Student: What surface does this 94-residue minibinder cover on its target, a bacterial NUDIX hydrolase?

The target sequence is MNDYPNRPLIGVGVIVFKGERVLLIRRGKPPREGQWSLPGGRQRLGERIEEAAAREVREETGLEIAVGPLVDVVDSITRDAGDAVQYHYTLIDLLAEWRAGEARAGHDASEVVWADPSDLAGYGLWAETERIIALALQKRNSS

The starting binder is SKDDEIADKLVKKYEKDLDKIFKDFKKNKLQGKYAKKIFELLEKELEKRKDITEKIAKKFFKKVLKEKAPKDYKNDIYSDLLSRLRLYKEEKAK

Modelled complex:
Amino acid sequence: MNDYPNRPLIGVGVIVFKGERVLLIRRGKPPREGQWSLPGGRQRLGERIEEAAAREVREETGLEIAVGPLVDVVDSITRDAGDAVQYHYTLIDLLAEWRAGEARAGHDASEVVWADPSDLAGYGLWAETERIIALALQKRNSS
Amino acid sequence: SKDDEIADKLVKKYEKDLDKIFKDFKKNKLQGKYAKKIFELLEKELEKRKDITEKIAKKFFKKVLKEKAPKDYKNDIYSDLLSRLRLYKEEKAK
């Protein structure tokens, strides 16, 4: 249980593209069970951040990816009703390209989809996830 | 307080819209969908008036969630609303 930590925890988020589609997962376990998000998770001790990205995507979806550049750092902060910090993750969000495999839900994911980044409203994404996907698309198209 | 009175008036003003938003929550439980819809109501006020401070916005969010949101989702929805408020203010500062 990582609630009410005494410091920020480090995590990774991975914006995986296959052609014009972006990879989303639906969480299959608490917290935030049933919510759509980017694949990702906590960085392990001794793990490089690009290794964490590849590992989380493999565990959650079965896919192999080419990990690309940093998109942005996101402060994922959950506050309770008293404004105390319940969860705090510093997320290192990386661009990635699909290399191999067919996406299927695994580990903590209940669903996996290749979504059209121009039509995300039905997924109910958090504001930060919407922002980071748009930024990732912008950066991908600029390179 | 005066801030509480403003927040209470906003909740009352949008009570029908808020009830509709939360009526469907049990079905899909997509937190961001409801955070987005709740924020859109406040955004209408932010576009028209200058007296809605961050403190008042937080009171509005807390009152809405206390009255209408399922217990297990309040913190996540609240936190998404805070993110939306921050992003809104950043966009307006450009």

Tutor: It covers a patch of strands, loops and helix where charged side chains mix with aromatic ones. Every structure and every effect on binding here is a computed prediction, with no measurement behind it. Each variant is compared with the baseline, the best design so far.

Student: What happens with Lys62 to Ser, in the binder's third helix?

Tutor: It is predicted to weaken binding greatly. Lysine forms a salt bridge with target Asp83 and a hydrogen bond to the backbone of target Ala81. Serine only grazes Ala81, and probably lacks both the reach and the charge to hold this acidic loop.

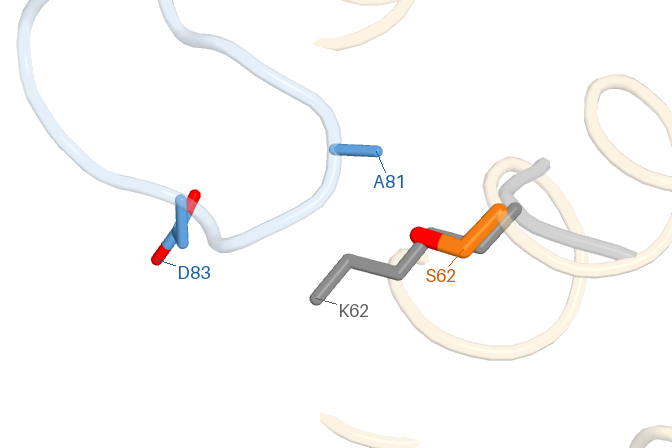
Binder Lys62 to Ser beside target Ala81 and Asp83, with the old side chain gray, the new one orange and target residues blue. The close-ups each come from a single predicted structure, whose polar contacts are dashed; the discussion ignores those that don't recur across predictions.

Student: And Leu30 to Phe, in a binder loop?

Tutor: The prediction is weaker binding. Leucine lightly brushes target residues around Trp36 and Gly124. Phenylalanine settles against target Arg32 and Gln35, while binder Lys29 and Gln31 lose their backbone hydrogen bonds to Gln35 and binder Gly32 gains one. The ring may be displacing its own loop.

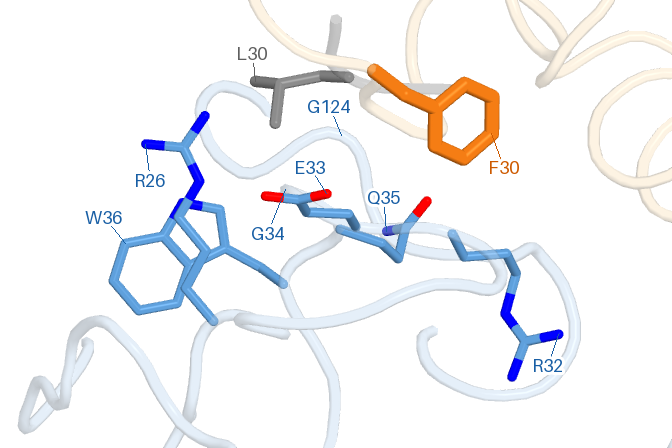
Binder Leu30 to Phe, with target Arg32, Gln35 and Trp36.

Student: What about Leu87 to Lys, in the binder's fourth helix?

Tutor: Binding is predicted to weaken sharply. Lysine trades leucine's contact with target Ala127 for a salt bridge to target Glu128. Meanwhile binder Arg86 loses its own bridge to Glu128, and binder Arg84 comes off Ala127. The new charge pair seems a poor exchange for nonpolar packing.

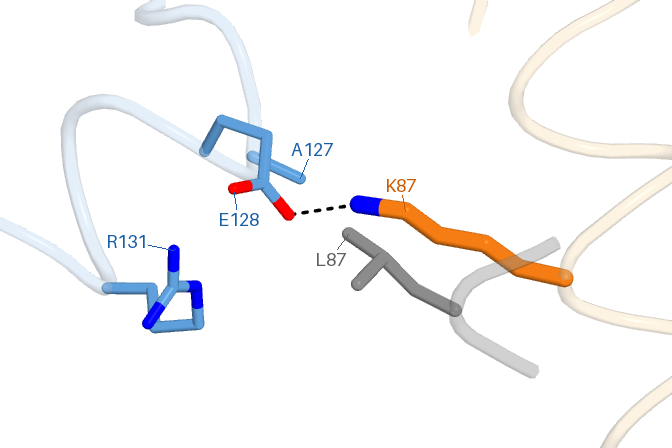
Binder Leu87 to Lys near target Ala127, Glu128 and Arg131.

Student: How does binder Leu30 to Ile fare?

Tutor: Predicted binding is about unchanged, so the baseline keeps leucine. Isoleucine sits more firmly against target Arg26, Trp36 and Gly124, but neighboring hydrogen bonds reshuffle, with binder Gly32 switching from target Gly124 to Gln35. Gains and losses plausibly cancel.

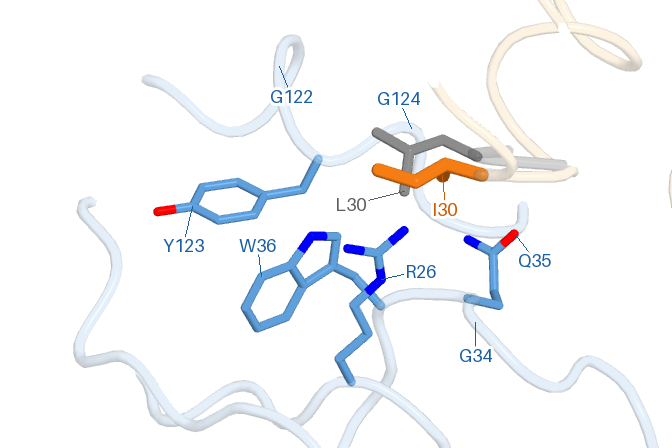
Binder Leu30 to Ile among target Arg26, Trp36 and Gly124.

Student: Suppose the binder combines Leu30 to Ile, Lys62 to Arg and Arg86 to His?

Tutor: Together they are predicted to weaken binding. Isoleucine behaves as before. Arg62 keeps the bridge to target Asp83 but not the bond to target Ala81, and His86, in the fourth helix, loses the bridge to target Glu128. Since isoleucine alone is neutral, suspicion falls on the other substitutions, though neither is isolated.

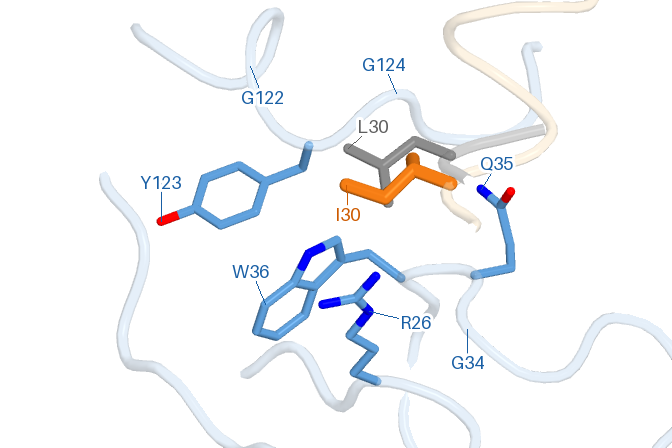
Binder Leu30 to Ile in the combined variant, with target Arg26, Trp36 and Gly124.

Student: What does binder Leu30 to Gly do?

Tutor: It weakens predicted binding. Glycine only skims target Glu33 through Gln35, and binder Lys29 loses its bond to Gln35. That bond also disappears with the neutral isoleucine, so it explains little. More likely this position suits a medium aliphatic side chain, glycine being too flexible and phenylalanine too bulky.

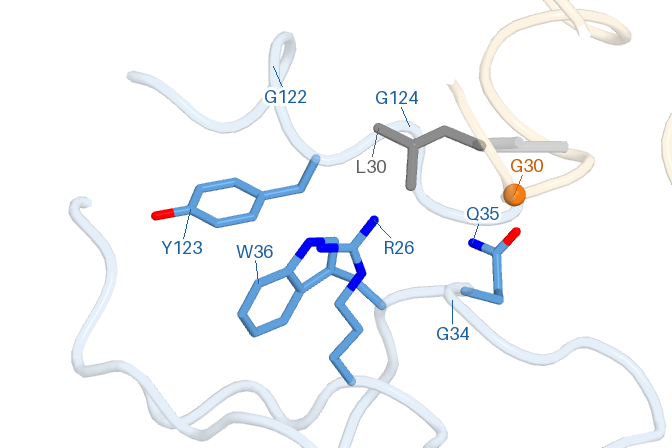
Binder Leu30 to Gly, with target Gly34, Gln35 and Trp36.

Student: And Arg84 to Met, in the binder's fourth helix?

Tutor: A large weakening is predicted. Both side chains rest against target Ala127, and no other contact changes, so the contacts leave this result unexplained.

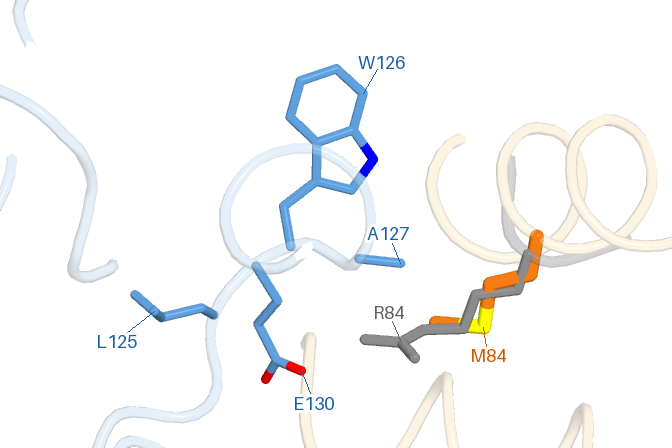
Binder Arg84 to Met near target Leu125, Trp126, Ala127 and Glu130.

Student: What comes of binder Lys33 to Asn, Asp76 to Ile and Arg84 to Leu together?

Tutor: This variant is predicted to weaken binding greatly. Asn33, in the second helix, gains contact with target Gly124 and Leu125. In the fourth helix, Ile76 stays against target Arg32, while Leu84 nearly loses target Ala127. Binder Gln31 also releases target Gln35. Removing Arg84 may contribute, given the methionine result, but the effects cannot be separated.

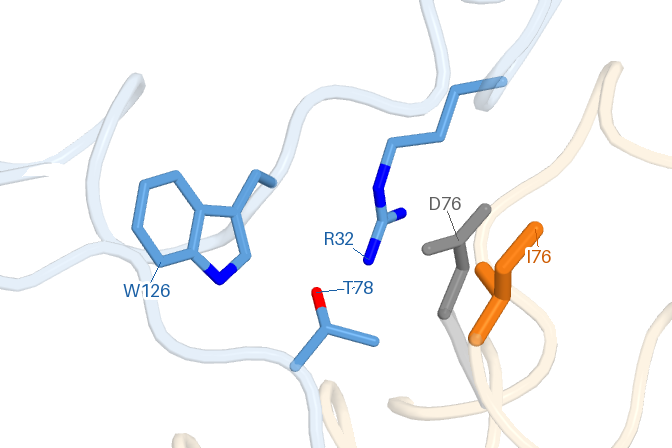
Binder Asp76 to Ile, with target Arg32, Thr78 and Trp126.

Student: How about binder Lys62 to Glu?

Tutor: Predicted binding is far weaker. Glutamate keeps neither of lysine's links to target Ala81 and Asp83, and binder Tyr78 loses its hold on target Arg79 and Asp83. Repulsion between like charges probably adds to the loss of the salt bridge.

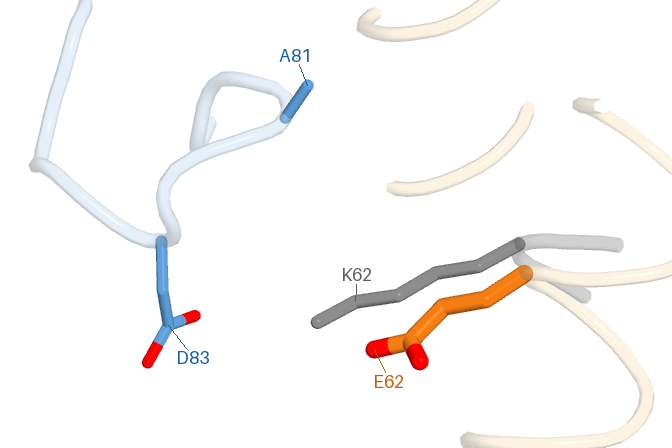
Binder Lys62 to Glu beside target Ala81 and Asp83.

Student: What happens with binder Asp76 to Phe?

Tutor: It is predicted to strengthen binding, and becomes the baseline. Aspartate lies against target Arg32 alone, whereas phenylalanine also reaches target Pro31, Thr78 and Tyr87. Binder Gln31 adds a hydrogen bond to Arg32. A broad ring probably covers the nonpolar parts of this patch better than a small, charged group does.

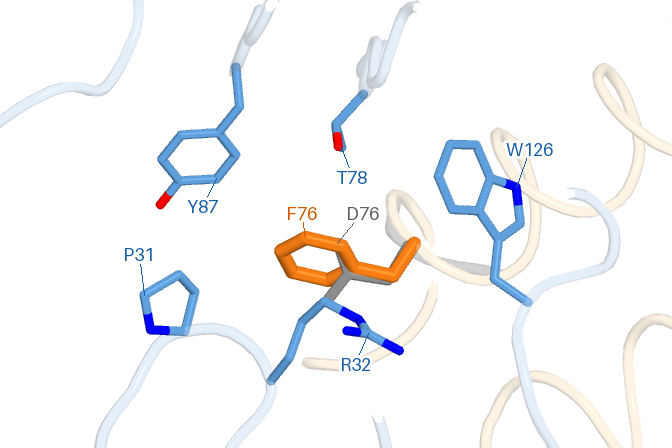
Binder Asp76 to Phe among target Pro31, Arg32, Thr78, Tyr87 and Trp126.

Student: And binder Lys23 to Glu, Ala35 to Ser and Lys74 to Leu, in the first, second and fourth helices?

Tutor: The combination strengthens predicted binding, so all three join Phe76 in the baseline. None of the old residues has a lasting target contact, and of the new ones only Leu74 even grazes the target, at Ala81. Elsewhere, binder Asn28 gains a hydrogen bond to target Arg26 and binder Gln31 gains one to target Glu33, while some nearby contacts vanish. The benefit may be indirect, and no single substitution can claim it.

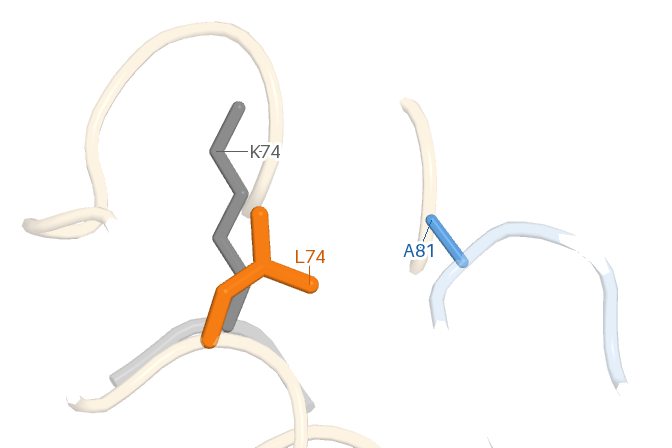
Binder Lys74 to Leu near target Ala81.

Student: What about Asn75 to Thr, Tyr78 to Trp and Ser79 to Asn, along the binder's fourth helix?

Tutor: They are predicted to weaken binding severely. The original residues lie along target Thr78 through Asp80, hydrogen bonding to target Gln86, Asp83 and the Arg79 backbone. Those bonds disappear, leaving Thr75 against target Thr78 and the others in faint contact. Binder Lys62 loses its partners too. This stretch seems to need a close polar fit, though the blame cannot be divided.

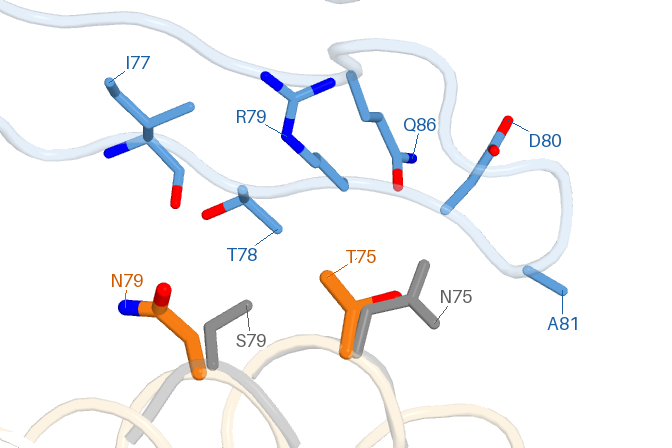
Binder Asn75 to Thr and Ser79 to Asn, with target Thr78, Arg79, Asp80 and Gln86.

Student: How does Leu82 to Gln fare, in the same binder helix?

Tutor: Weaker binding is expected. Leucine leans on target Arg79, which glutamine hardly reaches. Binder Asn28 and Gln31 also lose contacts, although binder Leu87 gains target Arg131. Leucine may better suit the hydrocarbon stem of Arg79.

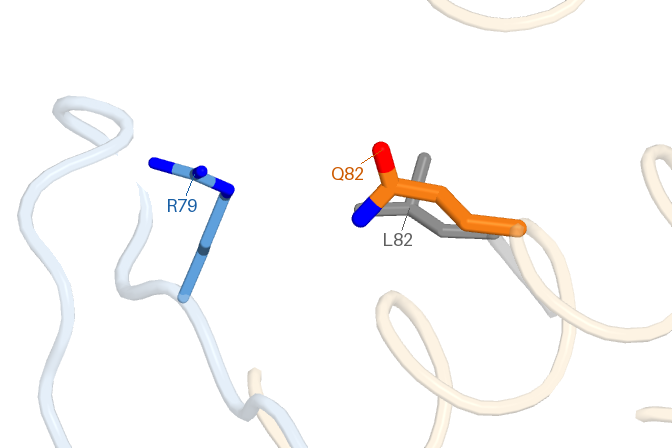
Binder Leu82 to Gln beside target Arg79.

Student: And Gly32 to Leu, in the binder's second helix?

Tutor: That is predicted to weaken binding greatly. Leucine keeps the backbone bond to target Gly124 and presses against target Gln35 and Trp126, but the backbone bonds from binder positions 31 and 32 to Gln35 are lost. A side chain here probably obstructs the close approach that glycine allows.

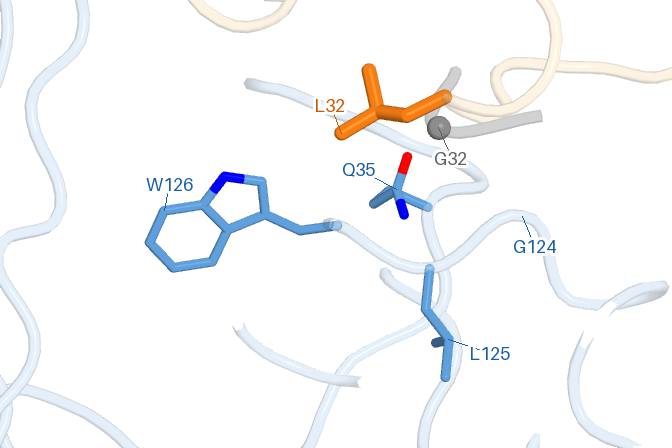
Binder Gly32 to Leu, with target Gln35, Gly124 and Trp126.

Student: What does Asp80 to Thr do, in the binder's fourth helix?

Tutor: Predicted binding weakens sharply. Aspartate sits against target Trp126 and hydrogen bonds to the backbone of target Ala127. With threonine the binder cannot be placed reliably, so its new contacts are unknown.

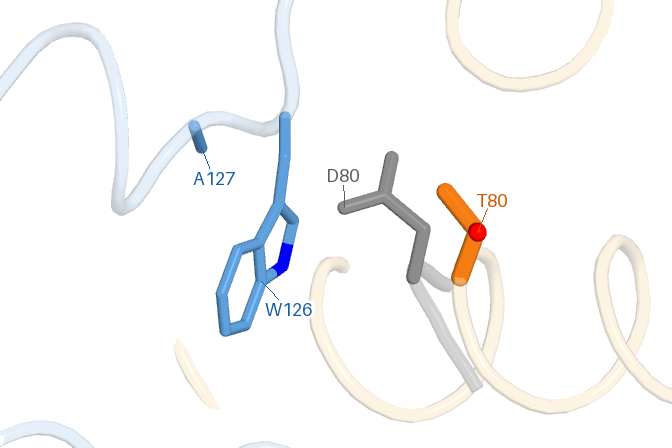
Binder Asp80 to Thr near target Trp126 and Ala127.

Student: And binder Asp80 to Trp?

Tutor: Here too, much weaker binding is predicted. Tryptophan contacts target Gln35, Leu125 and Trp126 but loses the Ala127 bond, and binder Gln31 and Phe76 come off Trp126. Both replacements suggest that this spot suits a compact carboxylate able to accept a backbone hydrogen bond.

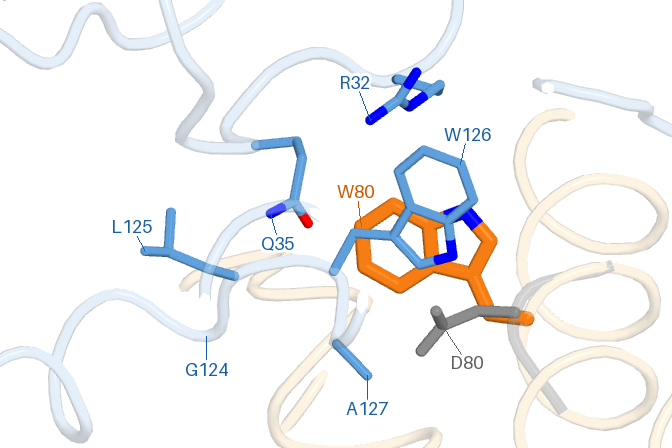
Binder Asp80 to Trp, with target Gln35, Leu125, Trp126 and Ala127.

Student: Which design comes out best overall?

Tutor: The baseline carrying Lys23 to Glu, Ala35 to Ser, Lys74 to Leu and Asp76 to Phe. It is predicted to bind more strongly than the starting design, and its interface is modelled with confidence.

Its sequence is SKDDEIADKLVKKYEKDLDKIFEDFKKNKLQGKYSKKIFELLEKELEKRKDITEKIAKKFFKKVLKEKAPKDYLNFIYSDLLSRLRLYKEEKAK

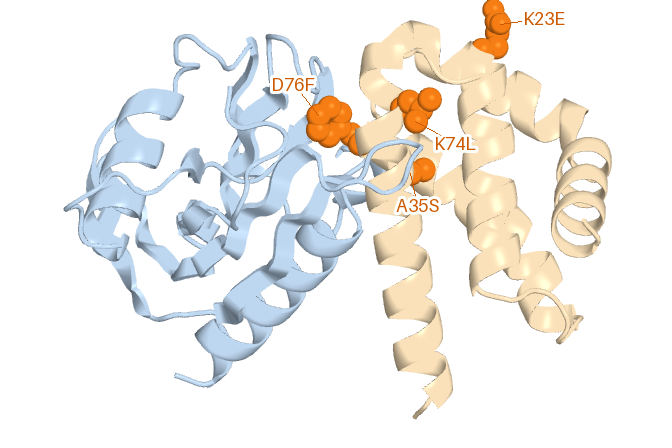
The whole final complex, with the target pale blue, the binder pale orange and side chains that differ from the start as orange spheres.

Student: So what does this target want from a binder?

Tutor: The predictions favor an interface carried largely by the fourth helix. They favor an aromatic ring at binder position 76 against target Pro31, Arg32 and Tyr87, aspartate at 80 for the target's Ala127 backbone, arginine at 84, and leucines at 82 and 87 for target Arg79 and Ala127. Binder Asn75, Tyr78, Ser79 and Arg86 also look worth keeping for their polar contacts, though that evidence comes from combined substitutions.

Elsewhere on the binder, they favor lysine at 62 facing target Asp83, glycine at 32, and leucine or isoleucine at 30. They disfavor shortening or reversing the charge of Lys62, putting polar residues in place of the fourth helix's contact leucines, and adding bulk that costs backbone hydrogen bonds.